# A minibinder against a Halioxenophilus thioesterase family protein

A phenylalanine on an accessible β-strand marked the binding site on this target, a thioesterase family protein from Halioxenophilus. All structures and binding outcomes here were computational predictions, computed by a model rather than measured.

Target sequence: MTKLEEFLANTPFTTERKVYWGEMDAMQHVNNTQYFRYFEDLRTDFSEQQTSKVQSPEFNPVVAEINCRFLAAIHYPDLLYLGLSIEHIGNSQVIHRYDIFSTQQSAVVATGVARMVNIDLASGKKQTLPDTHKALFAKFMKPEAREQ

Starting binder, 66 residues: QVVSEDLNIVVTVEKDKDGIQTVTVRPLDDDPTTLNGLPIEVFFEKGVIKEVVVTKGDKVAIVEVN

Predicted structure:
């Protein structure tokens, strides 16, 4: 299997994203990539394509904490595969895992983790995830047997 | 680790034993809604993180890494 095929087989939700020349730093000594913006776009795509199928007024997630690990710089031109998987499903939160695969480099070039907390809009306090959302998210956990 | 009281956040830039760099952003006061709508930009020089910039309206937090 190619490295891309292996990535896609092990990543339950993926989207494609082209790197555009305008995203490069014009001063050429700092690559001003938008890694966190890529994660936001990935979350939005997942919401529009998957979470929107399960509606509840009791599901209002926010990003409570986020990180990014920088394995290699992203350069123009490139076609990226942005991967989202569910790492953990808690009572009132879900842990997202993000992976950015670069076709130019044939490798994952960045990863991230976001702690998503479900919020009661009236109180601003955390709120138990609906069972329907927990069931949906379980479908997007990585296949454990295929991670080898 | 840099604390910004203006933005109510903590920004951490770490480098592990293999040279892999990690940026983490979390709320200073554990309010889970703090990070909503906060753009985070990371600036590199020769593969090394030199600056992390977080912006909210007219407020900014700049973390310089030496």

That phenylalanine, target F70, met binder V23, V42, F44 and I49, while F36, on a target helix, met binder V23, I40 and V42. Along the binder's third strand, Q21, V23 and V25 formed backbone hydrogen bonds with target F70, C68 and I66. All mutations below were in the binder, and each mutant was compared with the baseline, the best design up to that point.

## The fourth strand and its surroundings

L38S changed a loop leucine that had no steady contact with the target. Per the model, binding moved upward, and this mutant became the baseline. The serine made no steady contact either, although binder T33 gained packing on target I119 and binder T24 lost it on target E65. A polar residue may have suited the loop better, but the contacts gave no clear explanation.

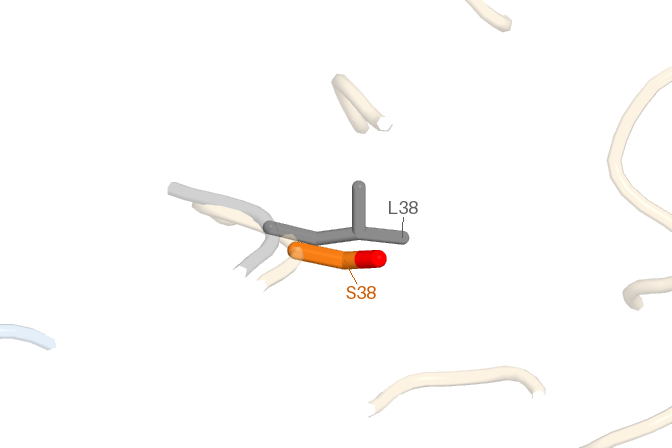
The L38S site, with no target residue near enough to draw; close-ups show the old side chain in gray, the new one in orange and target residues in blue. In every panel, a dashed line is a polar contact in that particular model; some don't hold up in repeat predictions, and the text doesn't count them.

R26Y/V42L changed a third-strand arginine lying against target E65 and a fourth-strand valine lying against target F36 and F70. The predicted effect was neutral, and the baseline stayed. Both replacements kept those contacts, L42 added a backbone hydrogen bond to target N32, and binder D16 formed a salt bridge with target R69. The aromatic patch apparently had room for leucine, though the two mutations could have offset each other.

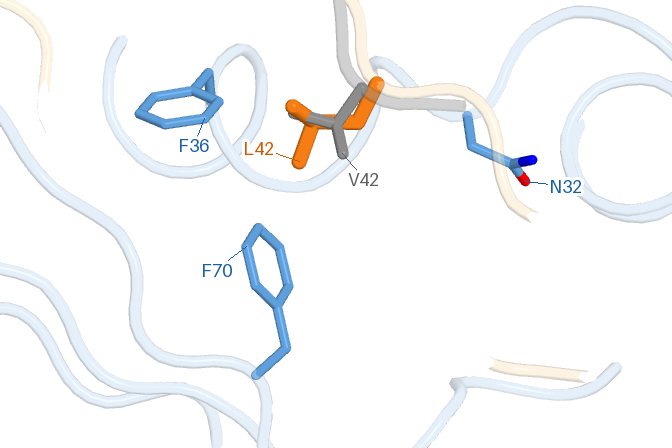
V42L with target N32, F36 and F70.

I40L altered a fourth-strand residue resting on target F36. Predicted affinity was compromised, and the mutation was dropped. Leucine still reached F36, so no lost contact explained the result. Isoleucine branches at its β-carbon, which favors strands and may also have fitted the ring better.

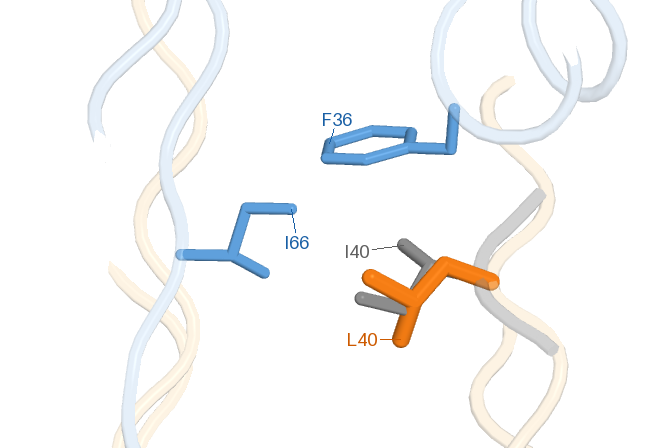
I40L with target F36 and I66.

P27D/F44K replaced a third-strand proline that grazed target A64 and a fourth-strand phenylalanine packed against target N32 and F70. The pair lowered the modelled affinity and was set aside. D27 gained packing and a backbone hydrogen bond with A64, but K44 only brushed target H29 and N32, and neither it nor binder V42 packed on F70. Uncovering that ring was a plausible cost, although neither mutation was tested alone.

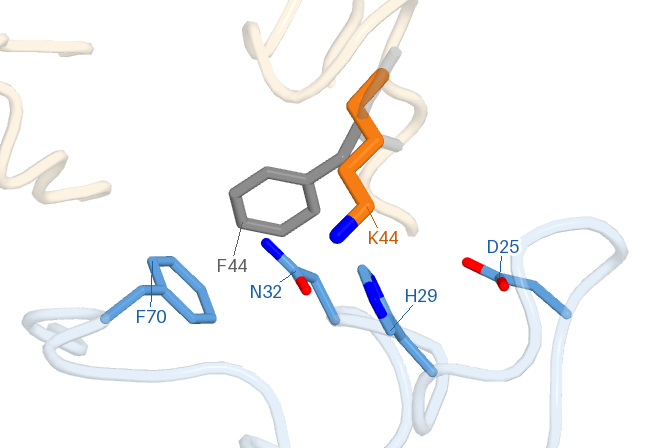
F44K with target D25, H29, N32 and F70.

K46D reversed the charge of a loop residue with no lasting target contact. Computed binding moved neither up nor down, and the baseline stood. The aspartate also stayed clear of the target, which probably left its charge little to act on.

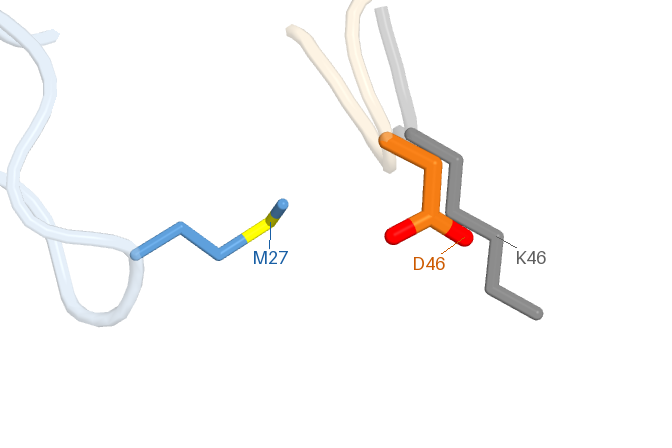
K46D with target M27.

F43S removed a fourth-strand ring that only skimmed target N32 and T33. The model rated it neutral for binding, and it was not kept. Serine lightly touched target N31 and T33. Neighboring side chains on a strand point in opposite directions, so position 43 probably faced away from the patch that V42 and F44 covered.

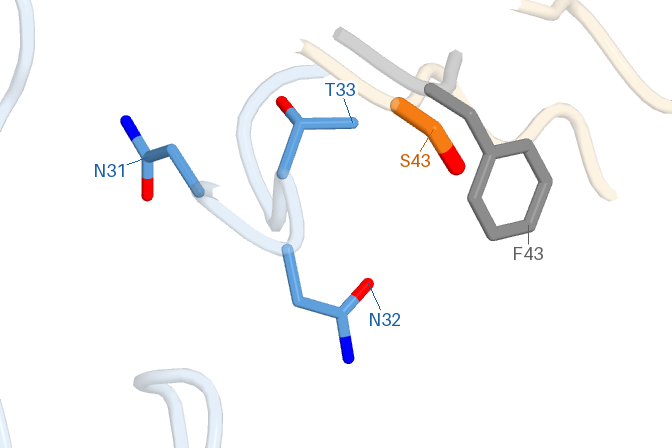
F43S with target N31, N32 and T33.

## The paired strand and the aromatic patch

T24L enlarged a third-strand residue that lay against target N67. Predicted affinity was unaltered, so the baseline remained. Leucine made the same contact, and a polar asparagine presumably offered little reward for extra hydrocarbon.

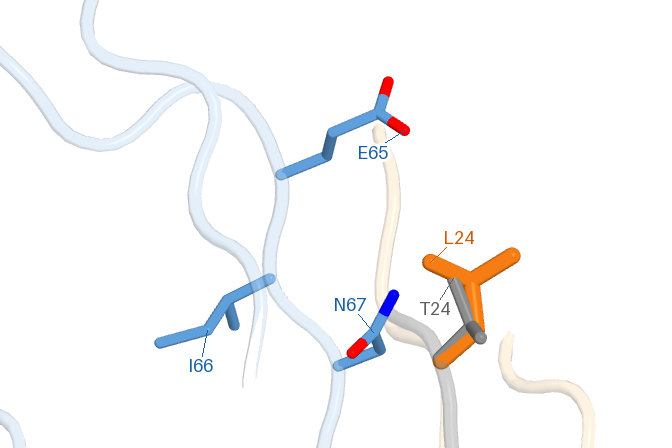
T24L with target E65, I66 and N67.

T24S trimmed the same threonine beside target N67. Modelled affinity was conserved, again leaving the baseline in place. Serine made only glancing contact with target I66 and N67. With both larger and smaller residues tolerated, this side chain seemed to contribute little.

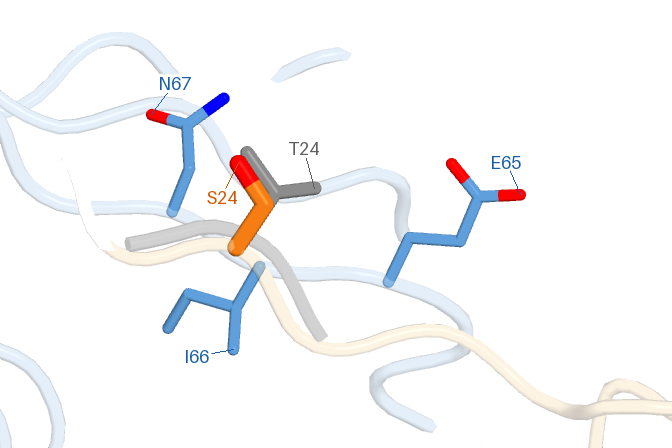
T24S with target E65, I66 and N67.

V42Y put a large aromatic residue where valine had met target F36 and F70. Per the model, binding fell sharply, and the mutant was discarded. Tyrosine still touched both rings. Since leucine had been tolerated alongside R26Y, the likely problem was too much bulk, or a hydroxyl buried without a partner.

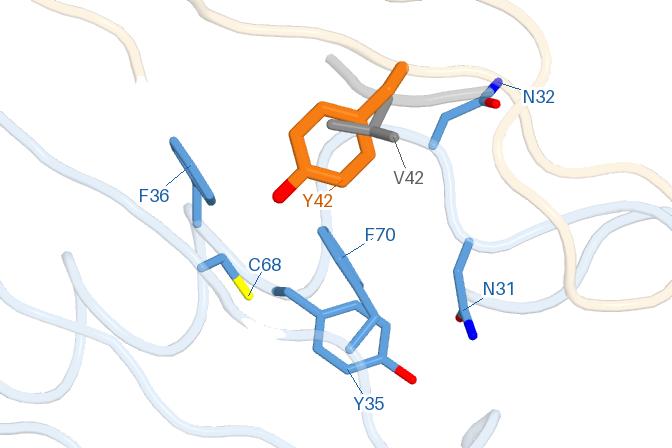
V42Y with target N31, N32, Y35, F36, C68 and F70.

F43T revisited the ring at the fringe of target N32 and T33. Its computed effect was neutral, and it was not adopted. Threonine just reached N32, supporting the view that this position did not need a ring.

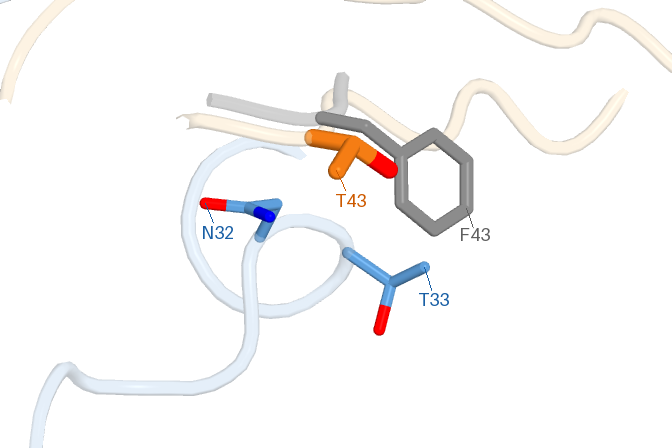
F43T with target N32 and T33.

I20V/F43L/F44Y changed the third-strand isoleucine on target R69 and L71, the same fringe ring, and the phenylalanine on target N32 and F70. Predicted affinity declined, and the set was dropped. V20 kept both partners, L43 had no steady contact, and Y44 held F70 but lost N32. Given the tolerance at position 43, the shorter V20 or the hydroxyl of Y44 seemed likelier causes, but they were not separated.

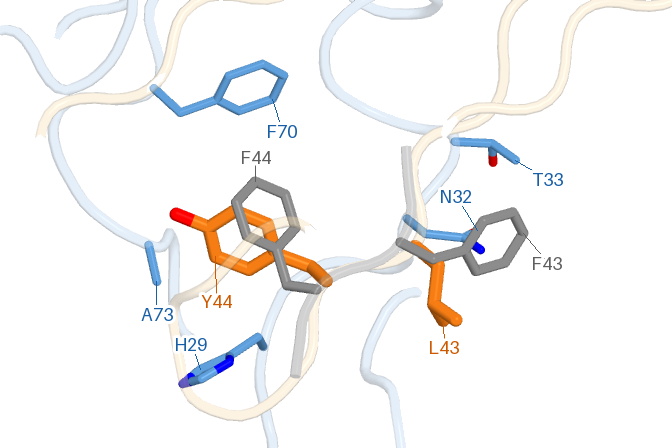
F44Y and F43L with target H29, N32, T33, F70 and A73.

I40L/E41Y changed adjacent fourth-strand residues that rested on target F36 and target T33, respectively. Together they severely compromised the modelled affinity and were not kept. Both contacts persisted, so the contacts did not explain the drop. It exceeded that of I40L alone, suggesting that tyrosine added a cost, at least beside L40.

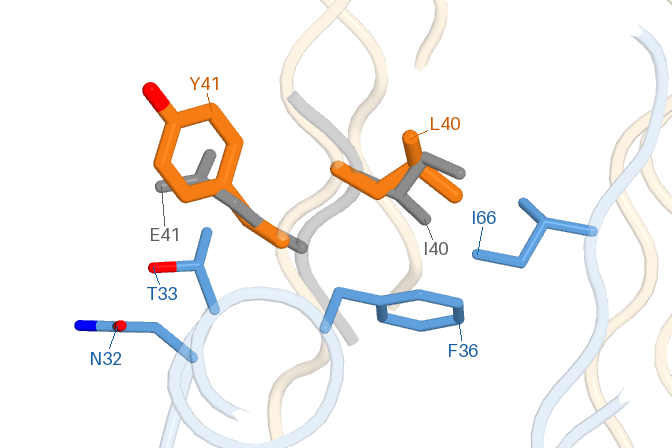
I40L and E41Y with target N32, T33, F36 and I66.

## Outlying positions and the paired strand

V2D/D18N changed a first-strand valine and a loop aspartate, neither in steady contact with the target. Computed binding moved upward, and the pair joined L38S in the baseline. The new residues also stayed off the target. An effect on the binder's own fold or charge distribution was possible, but the contacts offered no explanation, and neither mutation could be credited alone.

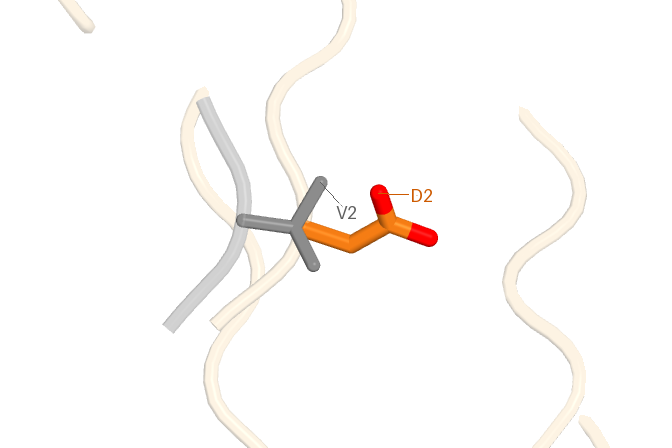
The V2D site, with no target residue near enough to draw.

Q21I/T33S/F43V changed the third-strand glutamine bonded to the backbone of target F70, the loop threonine on target I119, and the ring then lying against target V30 and N32. The predicted effect was unfavorable, and the baseline held. I21 kept the backbone bond, but S33 only grazed target V62 and I119, V43 scarcely reached N32, and binder V23 lost target F36. Thinner packing may have outweighed gains elsewhere, including a salt bridge from binder D16 to target R69.

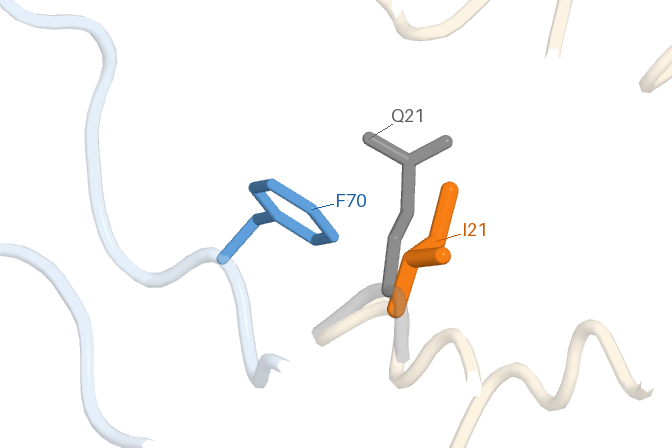
Q21I with target F70.

V23D placed a charge at the third-strand valine that packed on target F36 and F70 and bonded to the backbone of target C68. Predicted affinity was badly compromised, and the mutant was discarded. The model could no longer place the binder with confidence. Burying a carboxylate against aromatic rings is costly, and aspartate is a poor strand former, so both packing and pairing probably suffered.

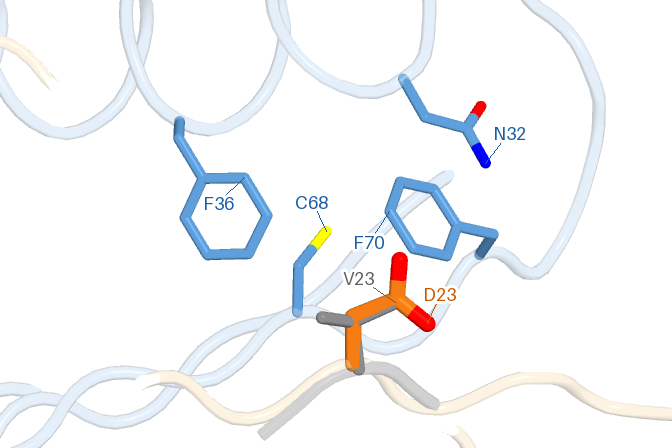
V23D with target N32, F36, C68 and F70.

V25A/E45R shortened the third-strand valine paired with target I66 and reversed the charge of a fourth-strand glutamate lying on target H29. The mutant had a lower modelled affinity and was set aside. A25 kept the backbone bond, whereas R45 made no steady contact. Either the loss of H29 or alanine's weaker strand preference could have been responsible.

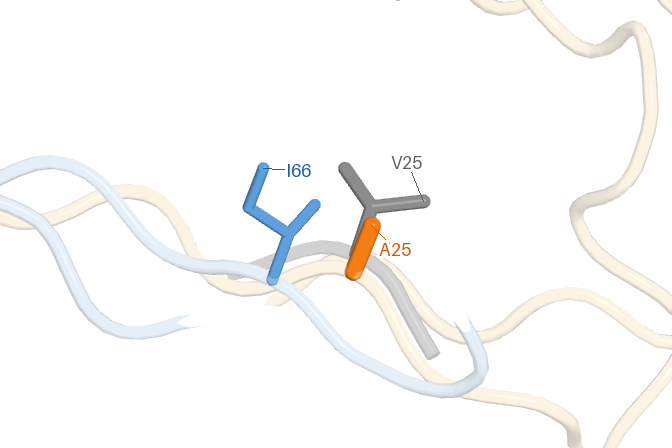
V25A with target I66.

T12A changed a second-strand residue with no steady target contact. Per the model, binding stayed about level, and the baseline was unchanged. Alanine likewise made no steady contact, and new packing between binder E41 and target T33 brought no evident benefit.

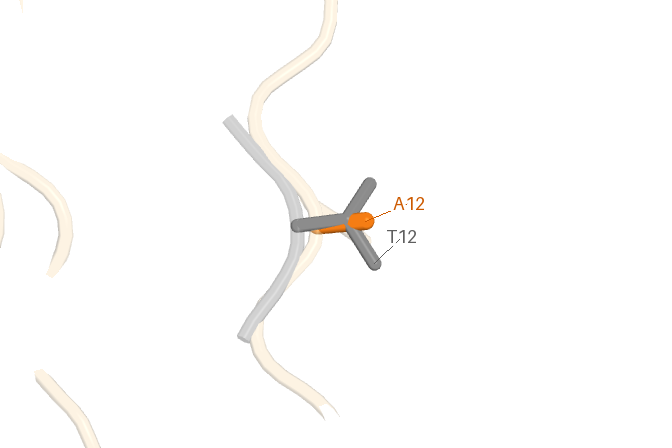
The T12A site, with no target residue near enough to draw.

T12A/P39V/K46D combined two earlier mutations with the replacement of a fourth-strand proline; none of the old residues steadily touched the target. The computed effect was favorable, and all three were carried forward. A12 and V39 stayed off the target, D46 brushed target H29, and binder E41 packed on target T33, as it had with T12A alone. The other two mutations had been neutral singly, which pointed to P39V, since valine supplies the backbone NH that proline lacks and favors strands. It was never isolated, however, so a joint effect remained possible.

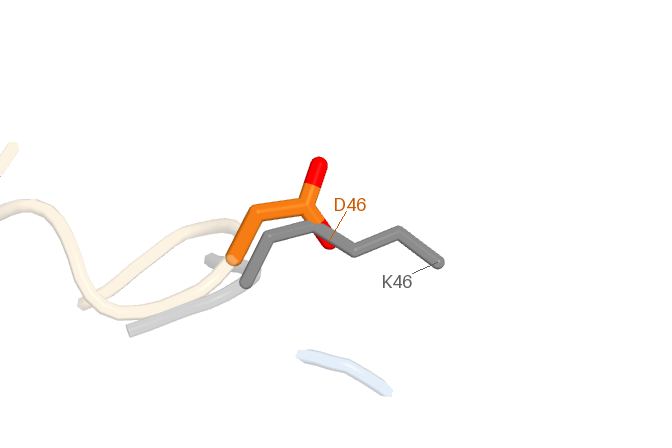
The K46D site, with no target residue near enough to draw.

## The interface as a whole

The best design carried V2D/T12A/D18N/L38S/P39V/K46D. It was predicted to bind far better than the starting binder, with a confidently modelled interface.

Final sequence: QDVSEDLNIVVAVEKDKNGIQTVTVRPLDDDPTTLNGSVIEVFFEDGVIKEVVVTKGDKVAIVEVN

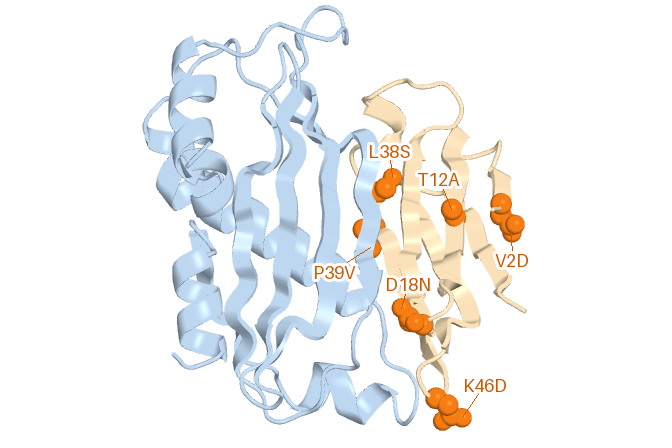
The final complex, with the target in pale blue, the binder in pale orange and side chains that differ from the start as orange spheres.

The predictions favored a binder strand paired with target I66, C68 and F70 through positions 25, 23 and 21, together with close hydrophobic cover over target F36 and F70. That cover called for valine at binder position 23, isoleucine at 40 and a modest aliphatic residue at 42. Phenylalanine at 44 and valine at 25 also looked worth keeping, though they were changed only in combinations. Around this core, binder I49 met target F70, I20 met target R69 and L71, and P32 and T33 met target I119.

The model disfavored aspartate at binder position 23, leucine at 40 and tyrosine at 42, and probably lysine at 44 and tyrosine at 41. Positions 24 and 43 accepted small polar residues. Every predicted gain came from positions with little or no target contact, so the results favored preserving the core while varying the loops and strand positions around it.